Researcher: Here are the two sequences, target first.
Target, an SRPBCC domain-containing protein from Bacteria: MTNETETPKRSTFTFERTYTASLDEVWELWTTKDGIESWWGPEGFSVKVHEVAARPEGLVRYDMIATAPEQIAFMKRAGMPLSSPAQWTFTELTPQRRLAYRHAVDFIPGVTPYTVSTVVEFHPQGKDVRMTVTSDAMHSEEWTQRASAGMQSQLGKLTKRFQR
Starting binder, an 80-residue minibinder: RRRRRRRLVAIALKPRRRNGTYYFLFVFYEGDGIYFVVYSYDSKTRTLTPNVIKALDDDDDDDGDTAVKPFESLVYYFAI

A model of the two together, with the target as the first chain:
């Protein structure tokens, strides 16, 4: 078993959240159309999922859509589209324990495209599930902070959903 | 309330599925508030189109008019 051509692992950042929920519920938030549509996207955005293949090398293909009134108004004033396609690709799935995916960073002029890997782990704790999300740092500290803030923004939707 | 936060941010974006279109996003302070300028550049037509957005200052309790949160969320969506 040989790791033939990998760049050295970059630093990472990690989030941890604990929910009063079943493992099935939390697992499905990442692996089903309805689950992903219920929370993915930073504040002001929602997603419409077109494809979810929950298997290694399976695609999650969706549109990121401005849906909050203030976000819509901003996009219009900025001359930017309300909806844009996005995707990520599963790399590992161990049901109700761990999943991993990668997404492309290919939107920054002058930066050679690369991928970011994210690992999600689920640990049952009585009636709760402790979820950890660990992502690769991006190519710069500034973009890493933006990615971290973006993940925090969308995880806030999960907090509201389960913290009732 | 703090108005001493100063950020000059310049971000260039080329969305993957809109080949030939670039967005240049700038944030600056001028007099009474925060301003965002978003240039759309279409490399096929070589056209640069500016859009200026005045964000309301920190004193505004009407969140519907504040542009800081929508700008941040736009940047976040590219990063995730």
What does the site look like?

Modeller: Mostly greasy, with charges around it. One target helix offers E70, Q71, F74, M75, R77 and A78; another offers W143, R146, A147, A149 and G150. Loops add W40, P42, E43, M80, P81 and F107 to P109, and strands add F45, M64 and S84. The binder covers this with its helix, residues 66 to 79, and its strands. Structures and binding effects here are all computed, not measured, and may be wrong.

Researcher: Take A12→E + L74→F, one substitution on the first strand and one on the helix. Does the binder become less sticky toward the target?

Modeller: Yes, it is predicted to be far less sticky, so the parent sequence stays as it was. E12 still touches the target's P109, and F74 still sits on M75 and M80. What disappears is nearby: R16's salt bridge with D106, and R18's contacts with P81 and the S83 backbone. Both new side chains are larger, which may disturb a close fit, but the variant can't say which one matters.

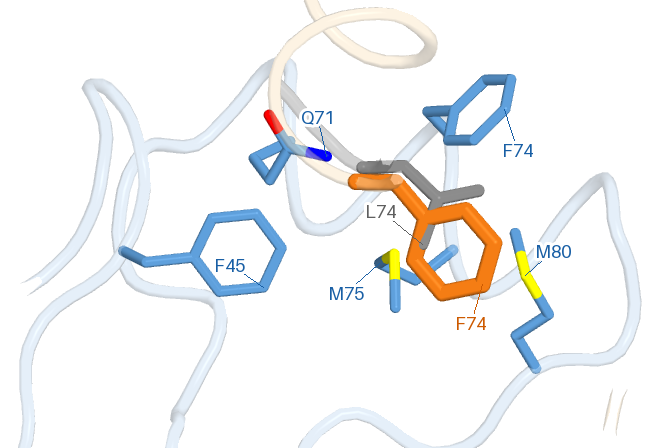
L74→F beside target residues F45, Q71, F74, M75 and M80, with the old side chain gray, the new one orange and the target blue. In every panel, a dashed line is a polar contact in that particular model; some don't hold up in repeat predictions, and the text doesn't count them.

Researcher: Would R16→Y + A79→S be considered an affinity-maturing change? One is in a loop, the other near the end of the helix.

Modeller: No, predicted affinity stays about flat, and the parent sequence is kept. R16 gives up its salt bridge with D106, while Y16 rests on M80 and S84 instead. A79 lies against W143 and A147; S79 makes a backbone hydrogen bond to H103. The new contacts may roughly offset the lost charge pairing.

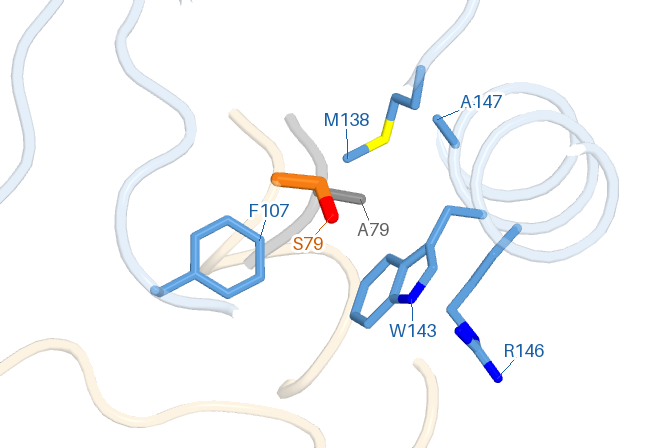
A79→S near target residues F107, M138, W143, R146 and A147.

Researcher: Should I11→H + N51→Q + F71→I be avoided? That touches two strands and the helix.

Modeller: Yes, predicted binding drops sharply, and the parent sequence stands. In the parent, I11 packs against W143 and R146, N51 hydrogen-bonds to the A78 backbone, and F71 stacks against F74. The variant's binder has no reliable placement, so there are no new contacts to compare. Losing greasy surface at 11 and an aromatic ring at 71 may both hurt, but the three aren't separated.

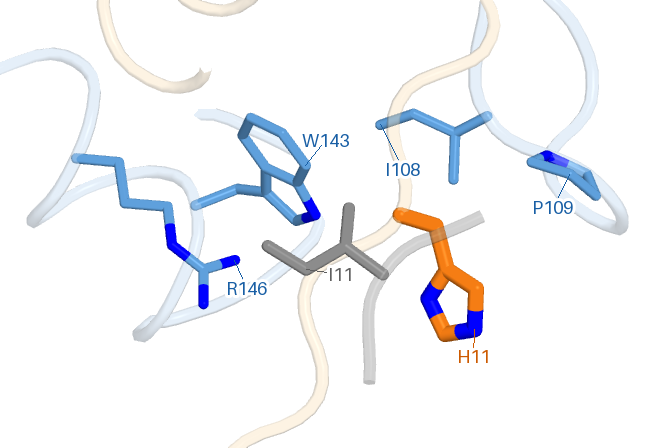
I11→H near target residues I108, P109, W143 and R146.

Researcher: With R17→K + R18→L + K54→E, does the binder become less sticky?

Modeller: Yes, less sticky by prediction, so it isn't carried forward. R17 touches P85, but K17 finds no lasting contact. L18 keeps P81 and adds P85, yet loses R18's hydrogen bond to the S83 backbone. R16's salt bridge with D106 goes too. K54 only grazes R77, and E54 holds nothing. The lost polar links are a plausible cost, though no single substitution can be blamed.

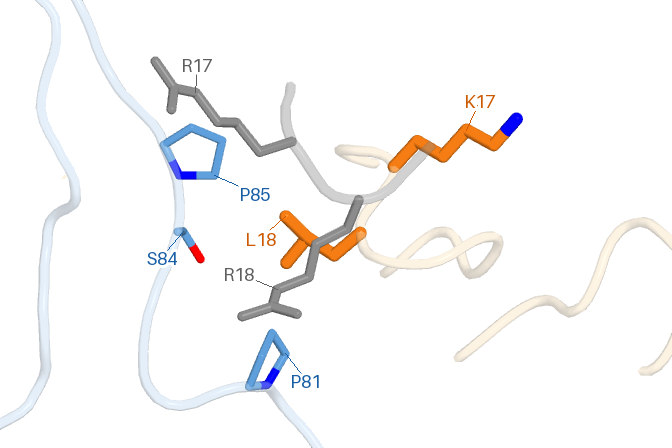
R18→L and R17→K near target residues P81, S84 and P85, with the old binder laid onto the new pose.

Researcher: Would L74→I + Y77→R + A79→N, all on the helix, mature affinity?

Modeller: No, it is expected to erode affinity severely, and the parent sequence remains. L74 covers M75 and M80, Y77 reaches P42, M64 and S84, and A79 fits against W143 and A147. With all three replaced, the model can't settle on where the binder sits. Putting a charge and a polar amide into a largely greasy surface is a likely problem, but the shares are unknown.

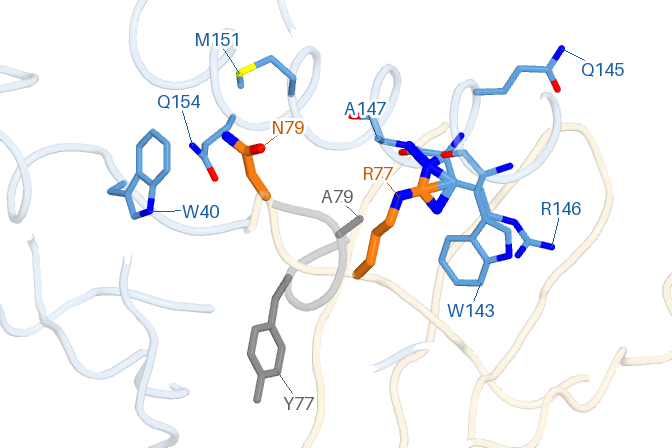
Y77→R and A79→N near target residues W40, W143, Q145, R146, A147, M151 and Q154.

Researcher: Should R17→G, a single loop substitution, be avoided?

Modeller: No, it is predicted to boost binding, and it becomes the parent sequence. R17 packs on P85; G17 hardly reaches it. The contacts therefore don't explain the gain. Perhaps a long charged side chain simply has little to gain beside a proline.

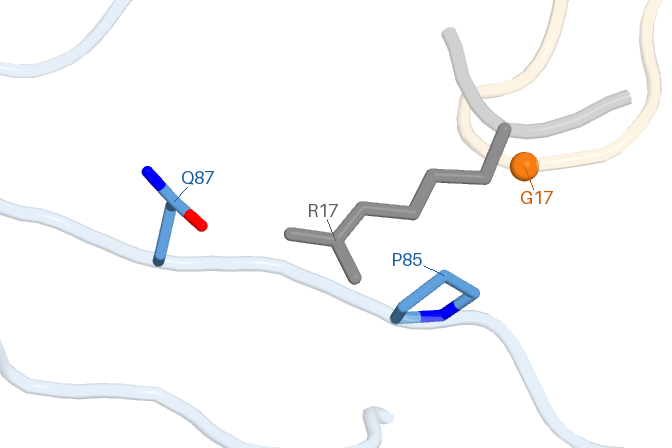
R17→G near target residues P85 and Q87.

Researcher: On that new parent, does Y76→E + Y77→M make the binder less sticky?

Modeller: No, it is predicted to become stickier, and both substitutions are carried forward. E76 keeps Y76's contacts with P42, A149 and G150 but drops R146. M77 keeps P42, F45 and M64, and packs on S84 where Y77 had a hydrogen bond. Around them, S73 gains P42, and I80 gains W40 and M64. Methionine's flexible, greasy chain probably suits the surface at 77, but the pair was only tried together.

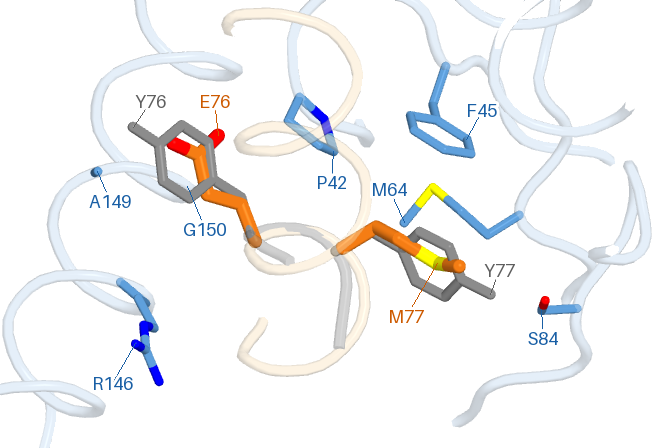
Y76→E and Y77→M near target residues P42, F45, M64, S84, R146, A149 and G150.

Researcher: Would N51→H, on the fourth strand, be affinity-maturing?

Modeller: No, computed affinity stays about level, and N51 is retained. H51 still hydrogen-bonds to the A78 backbone and packs on A78, while adding R77 and G79. Both side chains are polar and can make that bond, which may be why little changes.

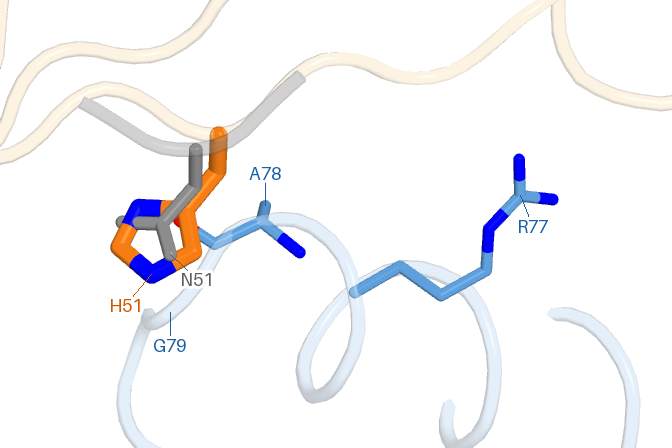
N51→H near target residues R77, A78 and G79.

Researcher: Should S73→N, on the helix, be avoided?

Modeller: Not necessarily; it is predicted to be about neutral, and the parent sequence keeps S73. Both side chains hydrogen-bond to the E43 backbone and touch F45. N73 adds a hydrogen bond to Q71 and contact with E43, but gives up P42. Elsewhere, I11 loses R146 and I80 loses W40. The larger amide's gains may be cancelled by those losses.

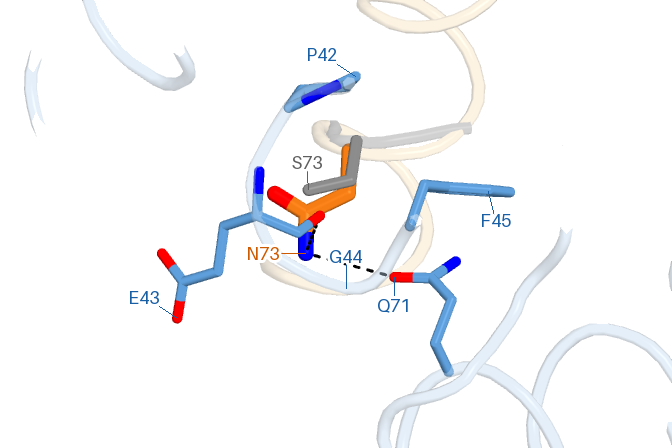
S73→N near target residues P42, E43, G44, F45 and Q71.

Researcher: With L13→R + I53→V + E76→Q, is the binder less sticky?

Modeller: Yes, less sticky by prediction, and it is set aside. L13 packs on F107 and W143, whereas R13 holds no steady contact. V53 keeps F74, R77 and A78, and Q76 keeps P42, A149 and G150. K14 also loses its backbone pairing with F107. A charge replacing a greasy side chain beside two aromatics is the likeliest fault, though not an isolated one.

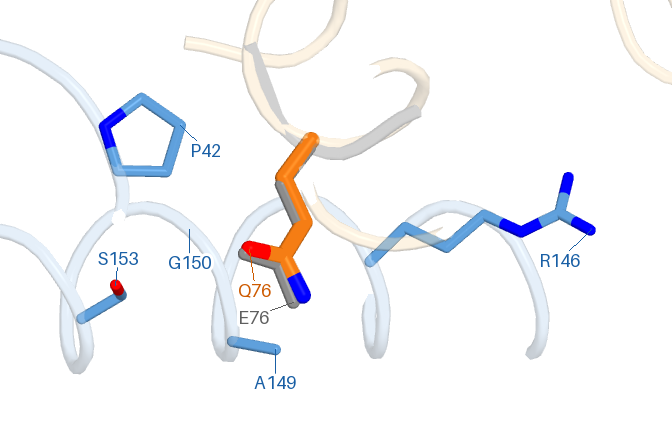
E76→Q near target residues P42, R146, A149, G150 and S153.

Researcher: Would T66→N + P70→Y + F71→Y, at the start of the helix, mature affinity?

Modeller: No, it is predicted to erode affinity, so the parent sequence holds. Y70 keeps P70's contacts with E70, Q71 and F74, including the backbone hydrogen bond to Q71. Y71 still meets F74. T66 only brushes E70, and N66 doesn't hold it. S73 loses P42 and I80 loses W40, but these small shifts don't clearly explain the drop.

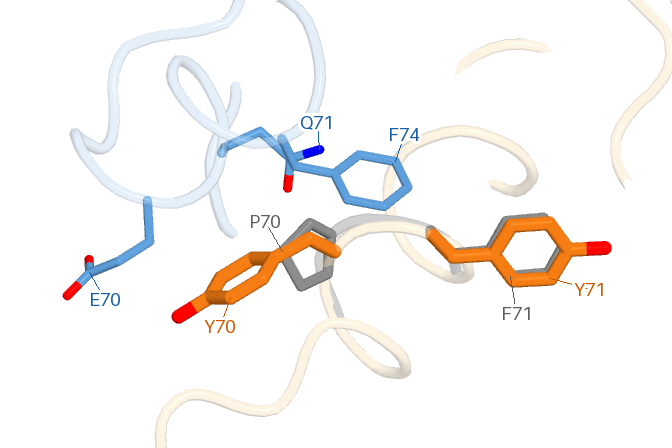
P70→Y and F71→Y near target residues E70, Q71 and F74.

Researcher: Should F78→L, late in the helix, be avoided?

Modeller: Yes, predicted binding drops, and F78 stays. Both side chains pack on F107, but leucine is smaller and has no ring to set against that phenylalanine, which is a likely reason. V75 also loses W143, and M77 loses S84. Only one substitution was made, so the drop belongs to it.

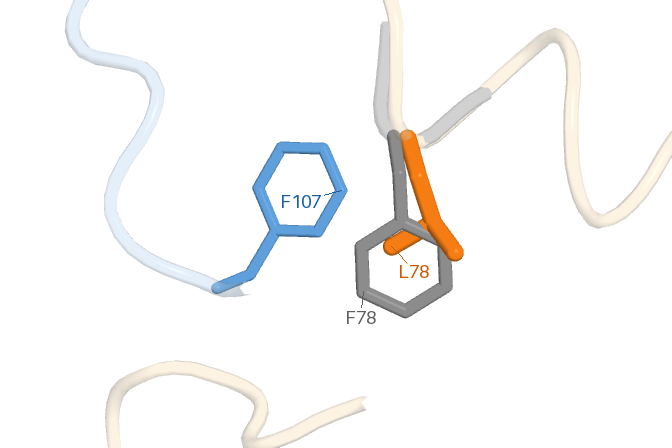
F78→L near target residue F107.

Researcher: Does D60→P + S73→N make the binder less sticky?

Modeller: No, it is predicted to be about equally sticky, and the parent sequence is unchanged. Neither D60 nor P60 touches the target. N73 again adds Q71 and E43 while leaving P42, much as it does alone. Gains and losses probably balance once more.

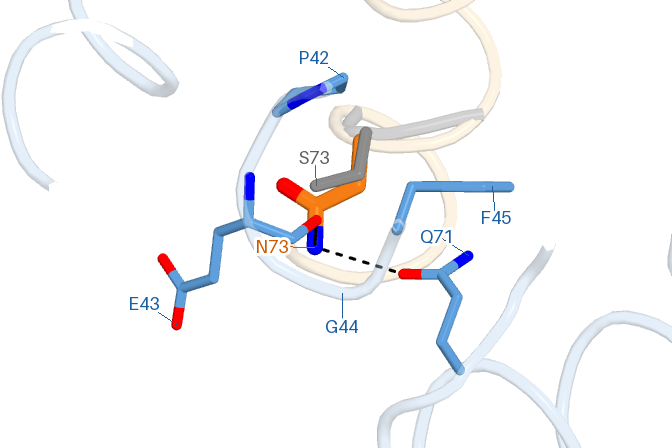
S73→N, here alongside D60→P, near target residues P42, E43, G44, F45 and Q71.

Researcher: Would V9→Q + P70→A + V75→L count as affinity-maturing?

Modeller: Yes, it is predicted to mature affinity, and all three enter the parent sequence. L75 packs on W143 and R146 as V75 does, and its larger greasy side chain may cover them better. A70 keeps the backbone hydrogen bond to Q71 and contact with F74, but leaves E70, which T66 picks up. Q9 only skims R146. I11 loses W143 and R146, so not every contact improves, and credit can't be divided.

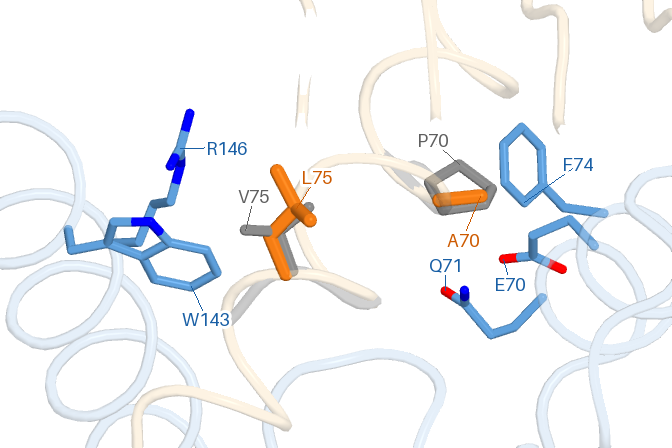
P70→A and V75→L near target residues E70, Q71, F74, W143 and R146.

Researcher: Should P15→M + S73→N + F78→L be avoided?

Modeller: Yes, binding is predicted to drop, and the parent sequence is kept. M15 gains M80, and N73 gains Q71 but leaves F45. L78 still touches F107, yet L13 lets go of F107 and Y22 of P109. F78→L also lowers predicted binding alone, so the missing ring is a reasonable suspect.

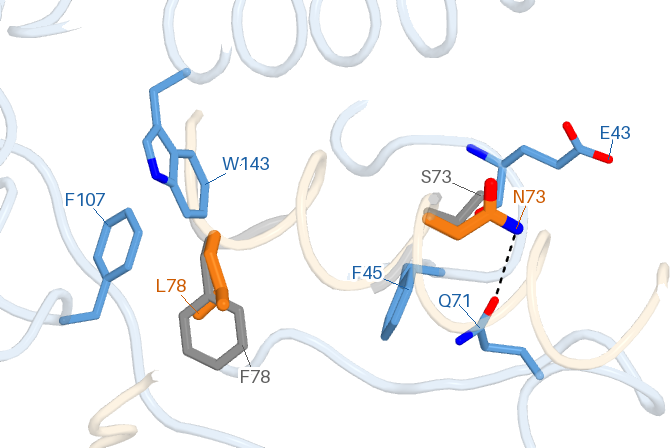
S73→N and F78→L near target residues E43, F45, Q71, F107 and W143.

Researcher: With Y22→I + A67→T + F78→L, does the binder become less sticky?

Modeller: Yes, less sticky by prediction, and the parent sequence stands. Y22 packs on P109, which I22 scarcely reaches. T67 makes fuller contact with F74 than A67, and L78 remains on F107. Two aromatic rings are lost, a plausible cost, but the shares aren't separated.

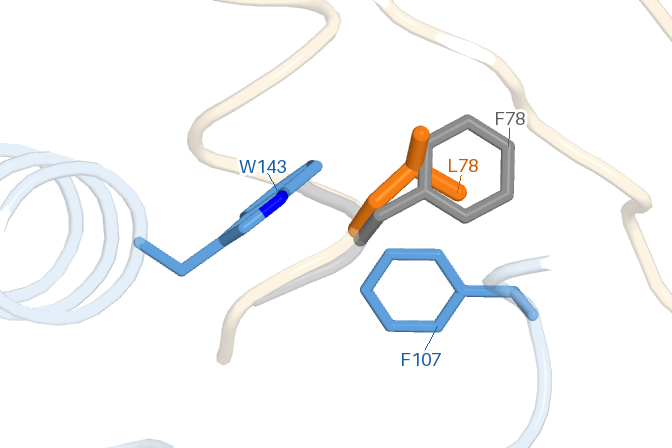
F78→L near target residues F107 and W143.

Researcher: Which sequence is best overall?

Modeller: The one carrying V9→Q, R17→G, P70→A, V75→L, Y76→E and Y77→M, predicted to bind far better than the start.
Best design: RRRRRRRLQAIALKPRGRNGTYYFLFVFYEGDGIYFVVYSYDSKTRTLTPNVIKALDDDDDDDGDTAVKAFESLLEMFAI

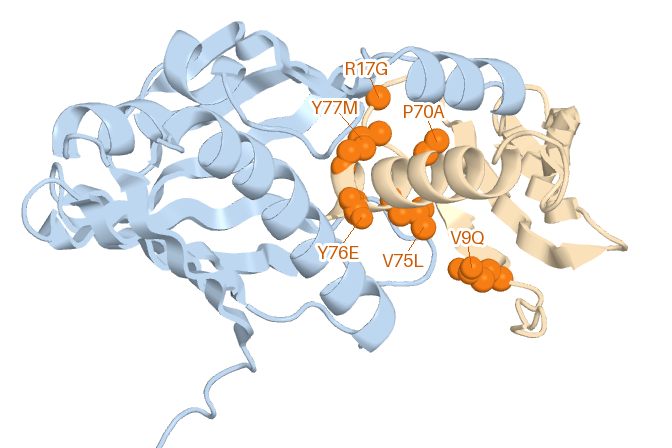
The whole final complex, with the target pale blue, the binder pale orange and the side chains that differ from the start as orange spheres.

Researcher: So what does this target want from a binder?

Modeller: The predictions favor a greasy helix face with polar contacts at its edge. F78 is the clearest need: an aromatic ring against F107, since leucine does worse alone and in both combinations. Leucine at 75 suits W143 and R146, and methionine at 77 suits P42, F45 and M64, though both arrived with other substitutions. L74 on M75 and M80, and L13 on F107 and W143, look worth keeping; their replacements appear only in losing combinations.

At 73, serine or asparagine can hold the E43 backbone, and at 51, asparagine or histidine can hold the A78 backbone, with little predicted difference. Glycine at 17 is favored over arginine. Glutamate at 76 came in with M77, so its own value is open. R16's salt bridge with D106 looks useful but not proven essential, since a variant with tyrosine there stays level.

Avoid trimming the ring at 78. Be wary of arginine at 13 or 77, and of changing several buried helix positions at once: those variants fare badly, even if the predictions can't say which substitution does the harm.